Sequence changes in a nanobody modelled against a DUF493 protein

The target is a DUF493 domain-containing protein from Flavobacteriaceae.

Target sequence: MLLFCLEMDKKTEEFYIRLKEELSTTSVWPSEYLYKFIVPTSPKKIEEVENAFDNIGAVIQTKQSKNAKYTSVSINVMMESPEHVIEKYIEVSSIEGIISL

Starting nanobody, numbered sequentially along the chain: QVQLVESGGGLVQAGGSLRLSCAASGFTLGDYATAWFRRAPGKEREFVAAIARILGTTYYADSVKGRFTISRDHAKNTVSLQMNSLRPEDTAVYYCAALTAFLDYYPLDDFYDYWGQGTRVTVSA

A model of the two together, with the target as the first chain:
Amino acid sequence: MLLFCLEMDKKTEEFYIRLKEELSTTSVWPSEYLYKFIVPTSPKKIEEVENAFDNIGAVIQTKQSKNAKYTSVSINVMMESPEHVIEKYIEVSSIEGIISL
Amino acid sequence: QVQLVESGGGLVQAGGSLRLSCAASGFTLGDYATAWFRRAPGKEREFVAAIARILGTTYYADSVKGRFTISRDHAKNTVSLQMNSLRPEDTAVYYCAALTAFLDYYPLDDFYDYWGQGTRVTVSA
């Protein structure tokens, strides 16, 4: 979180600070964490999300919206810390059109 | 087994109020983003209101802003929708839905994991 925080806007930085505090106080770490991302349906974008979770034992499922315009990517993975959780949100945040849920 | 059950629907005159309740069994609502959607006859299901999991931020469709209030009661494991200043166009079946989401909510009815059966609200002129 530290180096990437220097280039984020203030609202985004404040949100991650609040999120880190909440994760630290409500969970014991390491902990299983469930991410859910929505991307415009694209094999490339889906692959980009999946690649961010390569080689860490993640279990990934995808589901399309009714009109197939959007795909949800659900990722169940053991995370070491709140910082590790936030690093992944930041890593995928550059994917065009992604929504982190 | 996971269940959502809506209650509180009924017939009310325009300008009146109703309070809808969504009770969860088999899971803790505080672990989910919770939303209300509605479906008017002949229309698609549309977003009404949501409460996010992690920070409890509330969101409203423009058509209900200022009139409806979503709230969560952790002790009762319920989410409620207080509907004030009701209009005939609010007539719909109202559905409670839960989304596995840490950060935010989703305004389309895709991807919600659990749904209630719906409760009917009729607002007469």
């Amino acid at each position: 979180m530290l180096l990437f925080c220097l280039e984020m806007d203030k609202k985004t930085e404040e949100f991650y600070i609040r999120l880190k505090e909440e994760l630290s106080t409500t969970s014991v770490w390491p902990s299983e964490y469930l991410y859910k991302f929505i991307v415009p349906t694209s094999p490339k974008k889906i692959e980009e999300v999946e690649n961010a979770f390569d080689n860490i034992g993640a279990v990934i499922q995808t589901k399309q919206s009714k009109n197939a315009k959007y795909t949800s990517v659900s990722i169940n993975v053991m995370m070491e810390s709140p910082e590790h959780v936030i690093e992944k949100y930041i890593e995928v945040s550059s994917i065009e059109g992604i929504i982190s849920l | 087994q996971v269940q959502l059950v809506e209650s509180g629907g009924g017939l009310v005159q325009a300008g009146g109020s109703l309070r809808l309740s969504c009770a969860a069994s088999g899971f803790t609502l505080g672990d989910y983003a919770t939303a209300w959607f509605r479906r008017a006859p002949g229309k698609e299901r549309e977003f009404v209101a949501a409460i996010a999991r992690i920070l409890g931020t509330t969101y409203y469709a423009d058509s209900v802003k200022g009139r409806f209030t979503i709230s969560r009661d952790h002790a009762k494991n319920t989410v409620s929708l207080q509907m004030n200043s009701l209009r005939p166009e609010d007539t719909a079946v109202y559905y409670c839905a839960a989304l596995t989401a840490f950060l935010d909510y989703y305004p389309l009815d895709d991807f919600y994991d659990y749904w209630g059966q719906g409760t009917r609200v009729t607002v007469s002129a």

All structures and mutation effects described here are computed predictions, not measurements.

The first variant carries I54L in CDR2, and predicted binding is improved over the starting design. Ile54 lies against Leu19 and Glu22 on a target helix. Leucine keeps both contacts and also reaches the target's Phe15, perhaps because it branches farther from the backbone. This variant becomes the template, the best design so far, on which further mutations are made.

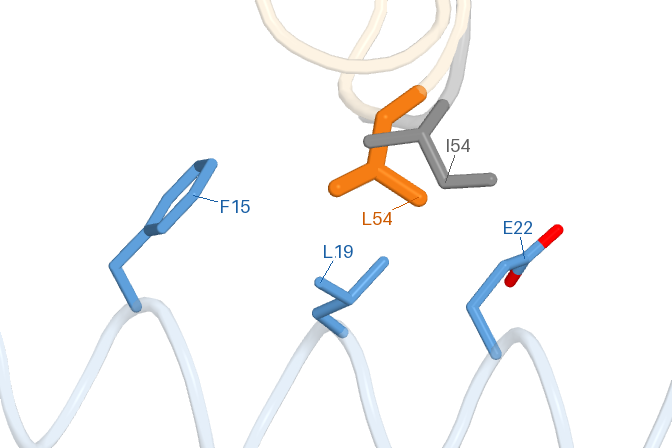
I54L beside target Phe15, Leu19 and Glu22, with the old side chain in gray, the new one in orange and target residues in blue. Only one of the repeated predictions is pictured each time, with dashes for its possible hydrogen bonds; the description keeps to bonds found in a majority of the models.

L55G in CDR2 and D104N in CDR3 together are predicted to be beneficial. Glycine gives up the contacts of Leu55 with target Phe15 and Arg18, while Asn104 settles against target Leu101, which the aspartate only grazed. Removing a charge beside a hydrophobic side chain may help, although the two effects cannot be separated. Both mutations enter the template.

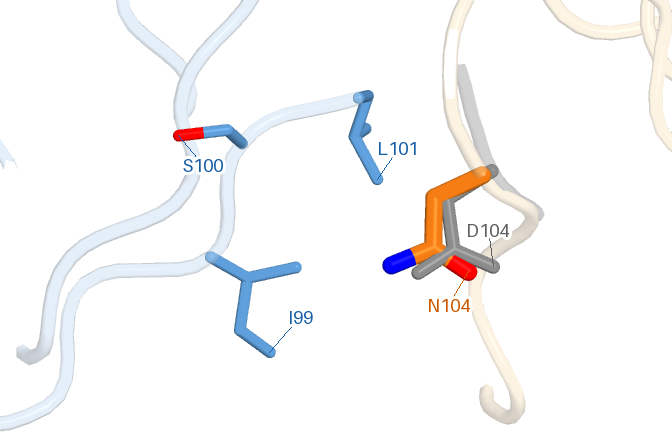
D104N beside target Ile99, Ser100 and Leu101.

T100P, in CDR3, is predicted to be neutral. Thr100 touches target Leu34 and makes a backbone hydrogen bond to target Lys36. Proline, which has no backbone NH, rests against both residues without that bond, and the salt bridge from binder Asp113 to Lys36 also disappears. Gains elsewhere, including a backbone hydrogen bond from binder Gly55 to target Glu22, may offset these losses. The template stays as it is.

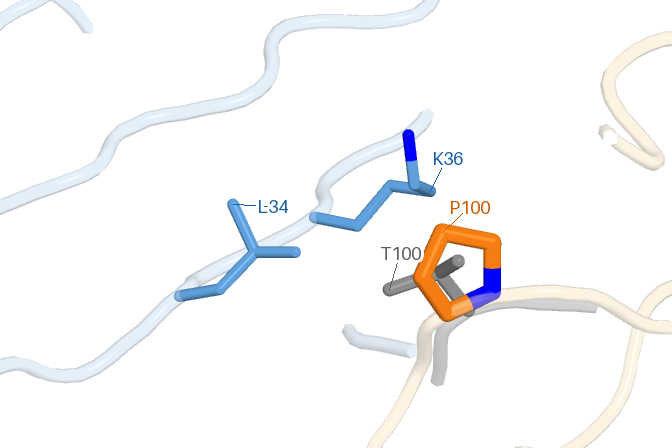
T100P with target Leu34 and Lys36.

Combining L54I with N104G is predicted to weaken binding greatly. Ile54 keeps target Glu22 but loses Phe15 and Leu19, and Gly104 has no side chain to replace the asparagine against target Leu101. The result agrees with the earlier preference for leucine at 54, though a more flexible CDR3 could also contribute. Neither mutation is kept.

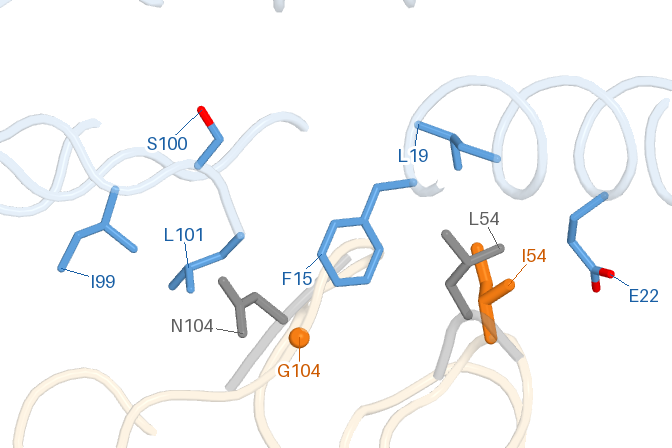
L54I and N104G with target Phe15, Leu19, Glu22 and Leu101.

The next variant pairs L103I and P107D in CDR3 and is computed to be highly unfavorable. The nanobody can no longer be placed reliably on the target, so only the old contacts offer clues. Binder Leu103 sits among target Phe15, Leu19, Tyr89, Ser100 and Leu101, a largely hydrophobic pocket that may not suit isoleucine's shape. Binder Pro107 has no lasting target contact but could help shape the loop.

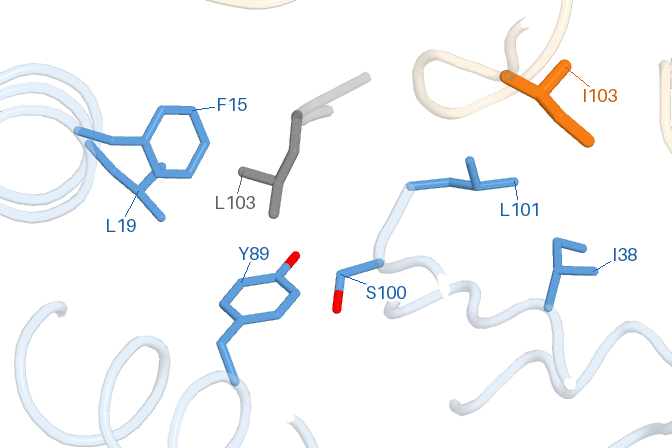
L103I laid onto the template's pose, among target Phe15, Leu19, Tyr89 and Leu101.

With T100P, N104Y and Y106T together in CDR3, predicted binding is improved. Pro100 again trades the hydrogen bond to target Lys36 for packing. The larger Tyr104 extends beyond target Leu101 to Glu7 and Ile99, while the smaller Thr106 keeps target Ile38 and exchanges Ile99 for Leu101. Farther along the loop, binder Leu108 meets target Tyr70, and binder Asp110 gains a backbone hydrogen bond to target Lys63. Since T100P alone is neutral, the gain probably needs at least one of its partners. All three join the template.

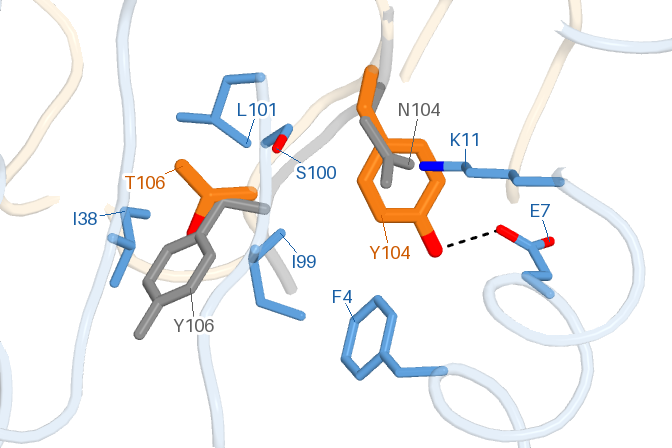
N104Y and Y106T with target Glu7, Ile38, Ile99 and Leu101.

F102H, in CDR3, is predicted to be harmful. Phe102 lies against target Leu19, Glu22, Leu23 and Tyr33, whereas histidine retains only Leu19 and Tyr33. Binder Leu103 and Tyr104 also lose touch with target Leu101. The smaller, more polar ring seems to fill this site less well, and a new salt bridge from binder Arg53 to target Glu22 does not make up the difference.

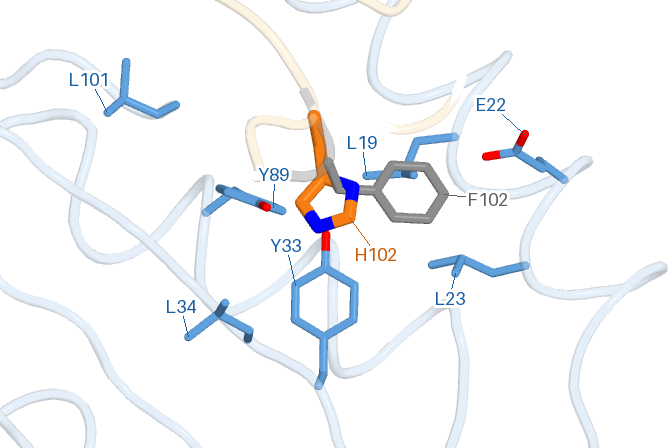
F102H among target Leu19, Glu22, Leu23 and Tyr33.

A variant with R53N in CDR2 and A101F and T106D in CDR3 is predicted to be strongly deleterious. It yields no dependable bound structure. In the template, Arg53 only brushes target Thr26, Ala101 touches target Leu101, and Thr106 lies on target Ile38 and Leu101. Phenylalanine could crowd the alanine's site, and aspartate would put a charge against hydrophobic side chains, but neither cause is isolated.

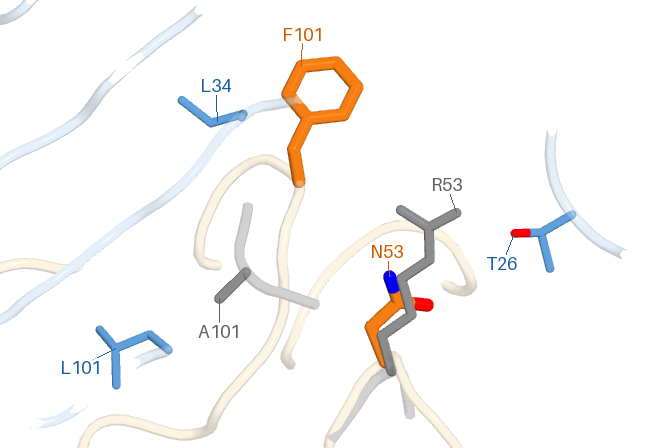
A101F and R53N laid onto the template's pose, near target Thr26, Leu34 and Leu101.

Y104N on its own leaves predicted binding essentially unchanged. Asparagine keeps the contact with target Leu101 and drops those with Glu7 and Ile99, so the ring's extra reach appears to add little. This points indirectly to Y106T, possibly helped by proline, as the source of the earlier three-mutation gain. The template retains Tyr104.

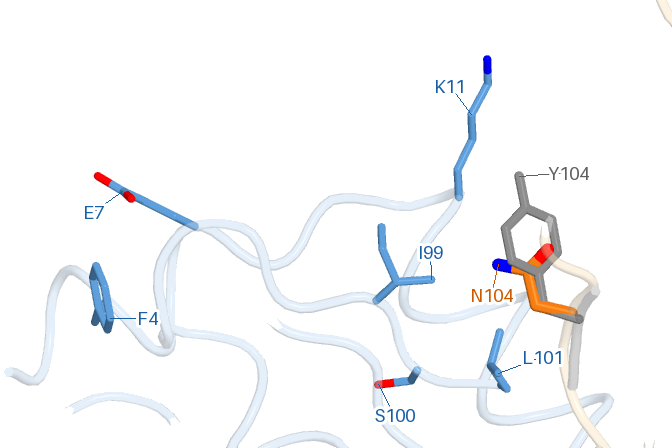
Y104N with target Glu7, Ile99 and Leu101.

When R53L, Y104F and F111L are combined, predicted binding is sharply reduced, and the modelled placement is too uncertain to supply new contacts. In the template, Phe111 of CDR3 spreads across target Ile38, Lys63, Gln64, Ser65, Tyr70, Thr71 and Ser72, mostly strand residues. Losing that flat ring is a plausible cause, since binder position 53 has little target contact and 104 tolerates asparagine.

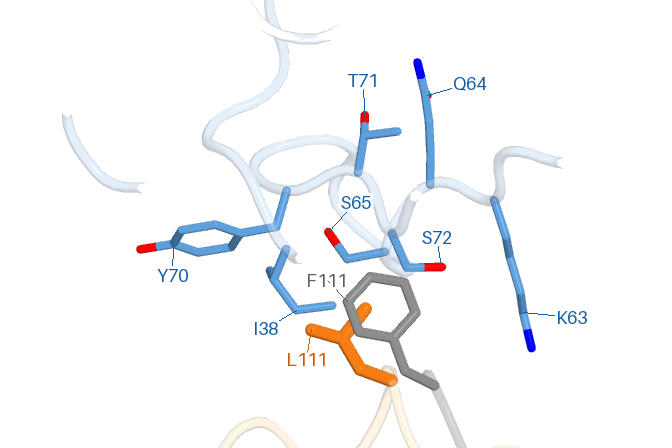
F111L with target Ile38, Lys63, Ser65, Tyr70 and Ser72.

G55L with T106Y is computed to be unfavorable. Leu55 adds packing against target Arg18, and Tyr106 touches target Ile38 and Leu101 just as threonine does. However, binder Tyr104 loses target Ile99, and binder Asp110 loses its backbone hydrogen bond to target Lys63. The bulkier residue at 106 may displace the surrounding loop, though this pair does not test it alone.

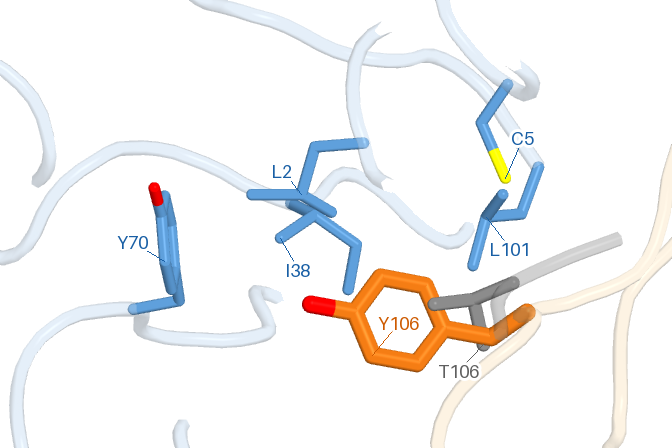
T106Y near target Ile38, Tyr70 and Leu101.

The combination of L54W with Y105V and L108I in CDR3 is predicted to be harmless, but brings no gain. On the target, Trp54 adds Arg18 to the leucine's contacts, Val105 reaches Phe4, and Ile108 touches Leu2 as well as Tyr70. Meanwhile binder Phe102 loses target Tyr33, and the salt bridge from binder Asp109 to target Lys66 gives way to one from binder Asp113 to target Lys36. Gains and losses appear to cancel, and the template is retained.

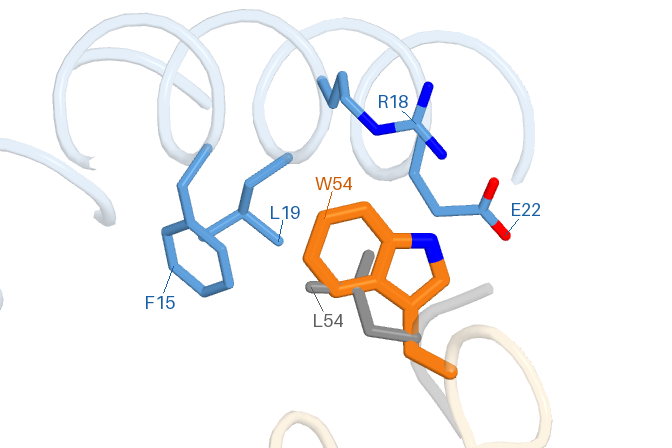
L54W beside target Phe15, Arg18, Leu19 and Glu22.

G55L paired with F102N is predicted to strengthen binding. Leu55 covers Phe15, Arg18 and Glu22 on the target helix, which glycine scarcely reached. Asn102 gives up the phenylalanine's helix contacts but stays against target Tyr33 and forms a hydrogen bond to the backbone of target Leu34. A small amide is well suited to pairing with a strand backbone. Together these gains seem to outweigh the lost packing, which includes that of binder Leu54 on target Phe15 and Leu19. Both mutations pass into the template.

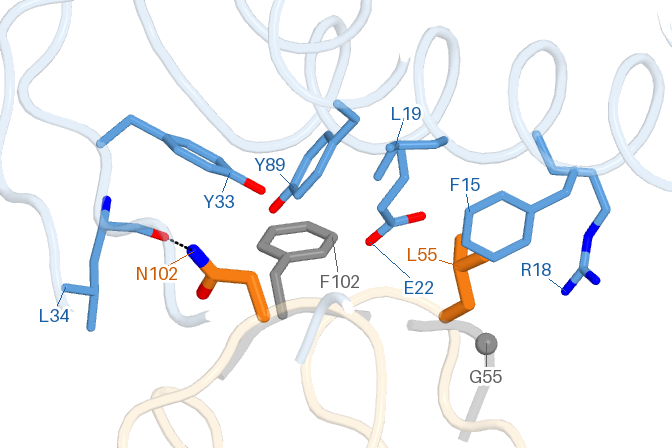
F102N and G55L with target Phe15, Arg18, Glu22, Tyr33 and Leu34.

For P100K, the predicted effect is neutral. Pro100 now touches target Lys36, whereas lysine leans on target Leu34 and makes no salt bridge. One packing contact apparently substitutes for the other, and proline stays in the template.

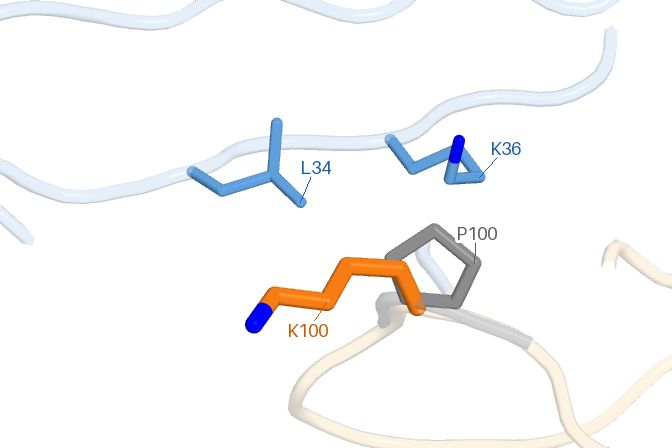
P100K with target Leu34 and Lys36.

L103G together with F111Y is predicted to be very harmful, and no trustworthy complex emerges. Glycine removes the side chain that sits among target Phe15, Leu19, Tyr89 and Leu101. Tyrosine adds a hydroxyl to a ring already closely surrounded by the target's strands. An emptied pocket, a crowded ring or both could be responsible.

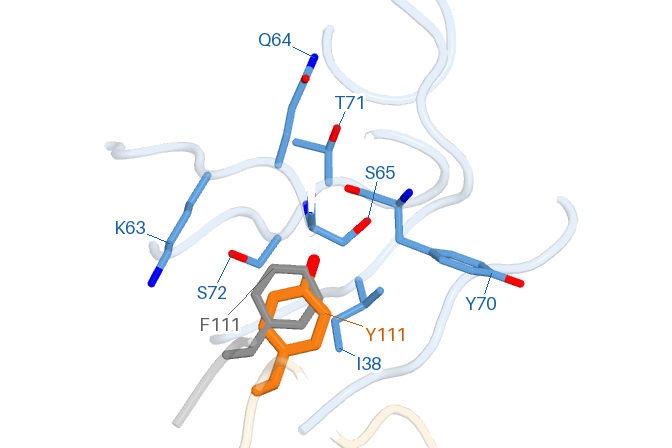
F111Y with target Ile38, Lys63, Ser65, Tyr70 and Ser72.

Introducing N102D and L103D greatly reduces predicted binding. Asp102 forms hydrogen bonds to target Tyr33 and Tyr89 but lacks the bond to the Leu34 backbone. Of the leucine's target partners, Asp103 keeps only Phe15. Burying adjacent negative charges in a hydrophobic site probably costs more than the new hydrogen bonds return.

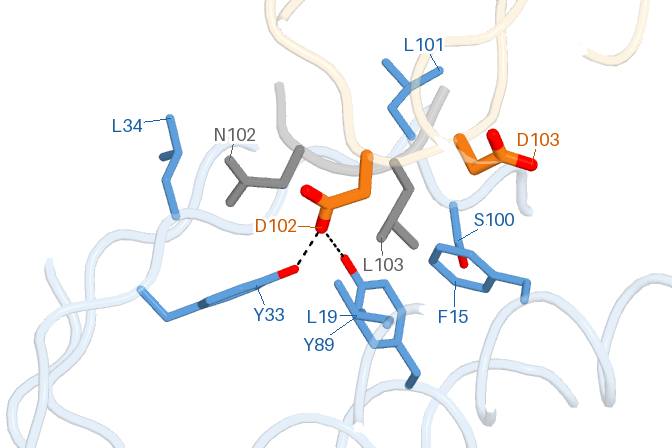
N102D and L103D among target Phe15, Leu19, Tyr33, Leu34 and Tyr89.

L55Y plus A101F is computed to be strongly unfavorable. Tyr55 lies along target Glu14, Phe15 and Arg18, with a hydrogen bond to the Phe15 backbone. Phe101 contacts target Leu34 instead of Leu101, and the neighboring binder Asn102 loses both its packing on Tyr33 and its bond to Leu34. This suggests that a large ring at 101 disturbs the loop, consistent with the other variant containing A101F.

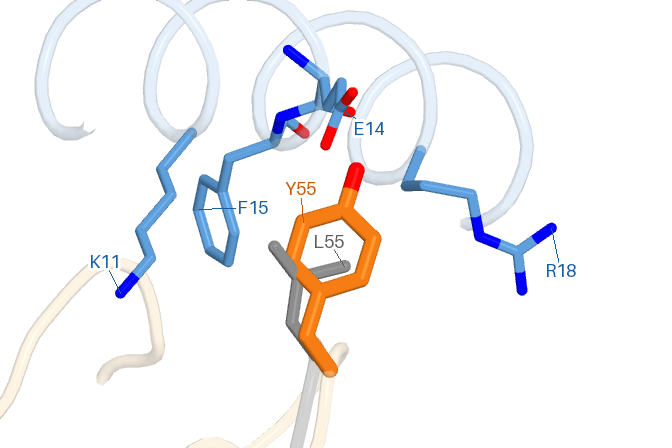
L55Y near target Glu14, Phe15 and Arg18, with the template laid onto the variant's pose.

Three CDR3 mutations, P100I, Y104V and D110E, are jointly predicted to weaken binding severely. Ile100 touches target Leu34 in place of Lys36, and Val104 keeps target Leu101 but not Ile99. Glu110 preserves the aspartate's hydrogen bonds yet loses the salt bridge to target Lys66. Because positions 100 and 104 tolerate other substitutions, the longer acid is a reasonable suspect, though the branched isoleucine and valine could also strain the loop.

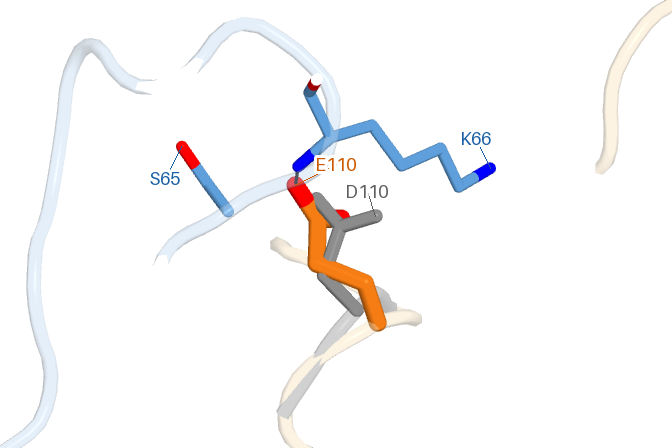
D110E beside target Ser65 and Lys66.

In CDR2, L54I with L55A is predicted to be highly deleterious. Ile54 makes fuller contact with the target helix than Leu54 now does, but Ala55 keeps only target Phe15, losing Arg18 and Glu22. In CDR3, Asn102 loses its packing on target Tyr33, although it gains a hydrogen bond there, and Leu103 loses target Leu101. These mixed changes do not readily explain so large a drop.

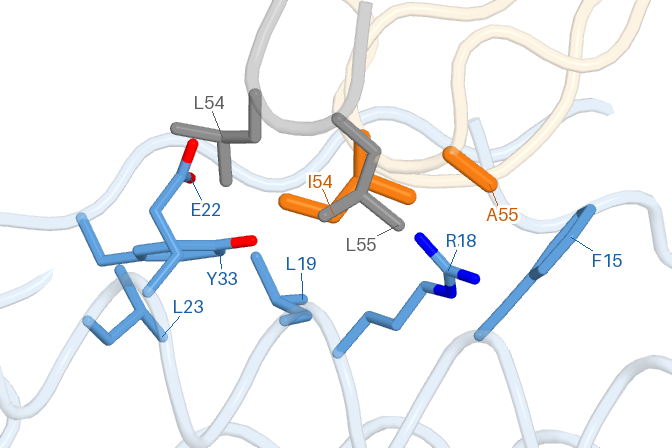
L54I and L55A with target Phe15, Arg18, Leu19 and Glu22.

The best design overall is the template established by G55L and F102N. It differs from the start by I54L, T100P, F102N, D104Y and Y106T, with position 55 back at its original leucine. Its interface is modelled with confidence, and its predicted binding is greatly improved over the start.

Final sequence: QVQLVESGGGLVQAGGSLRLSCAASGFTLGDYATAWFRRAPGKEREFVAAIARLLGTTYYADSVKGRFTISRDHAKNTVSLQMNSLRPEDTAVYYCAALPANLYYTPLDDFYDYWGQGTRVTVSA

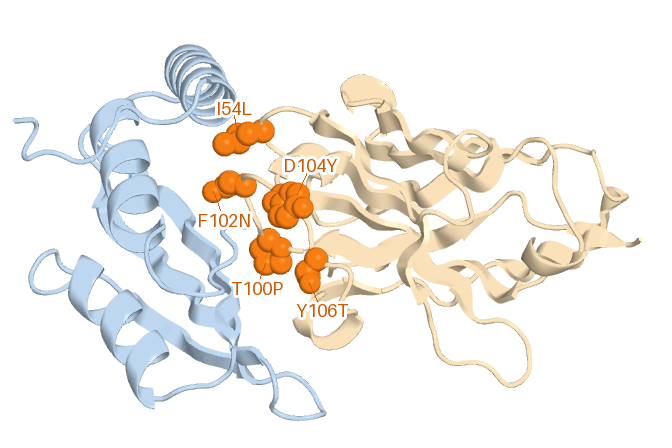
The final complex, with the target in pale blue, the nanobody in pale orange and side chains that differ from the start as orange spheres.

Against this target, the predictions favor a CDR3 with two hydrophobic anchors: Leu103 in the pocket formed by target Phe15, Leu19, Tyr89 and Leu101, and Phe111 on the target strands around Ile38 and Tyr70. Every variant that alters either fares far worse, although each also carries other mutations. The favored polar residues are Asp110, which meets target Lys63 and Lys66, and, in the company of Leu55, an Asn102 that bonds to the target's Leu34 backbone.

Around this core, the predictions favor leucines at binder positions 54 and 55 facing the target helix, with compact alanine at 101 and threonine at 106. Positions 100 and 104 are more permissive. The changes to avoid are isoleucine at 54, histidine at 102 and, on the evidence of combined mutations, a bulky ring at 101, a longer acid at 110 and negative charges against the hydrophobic surface at 102, 103 or 106.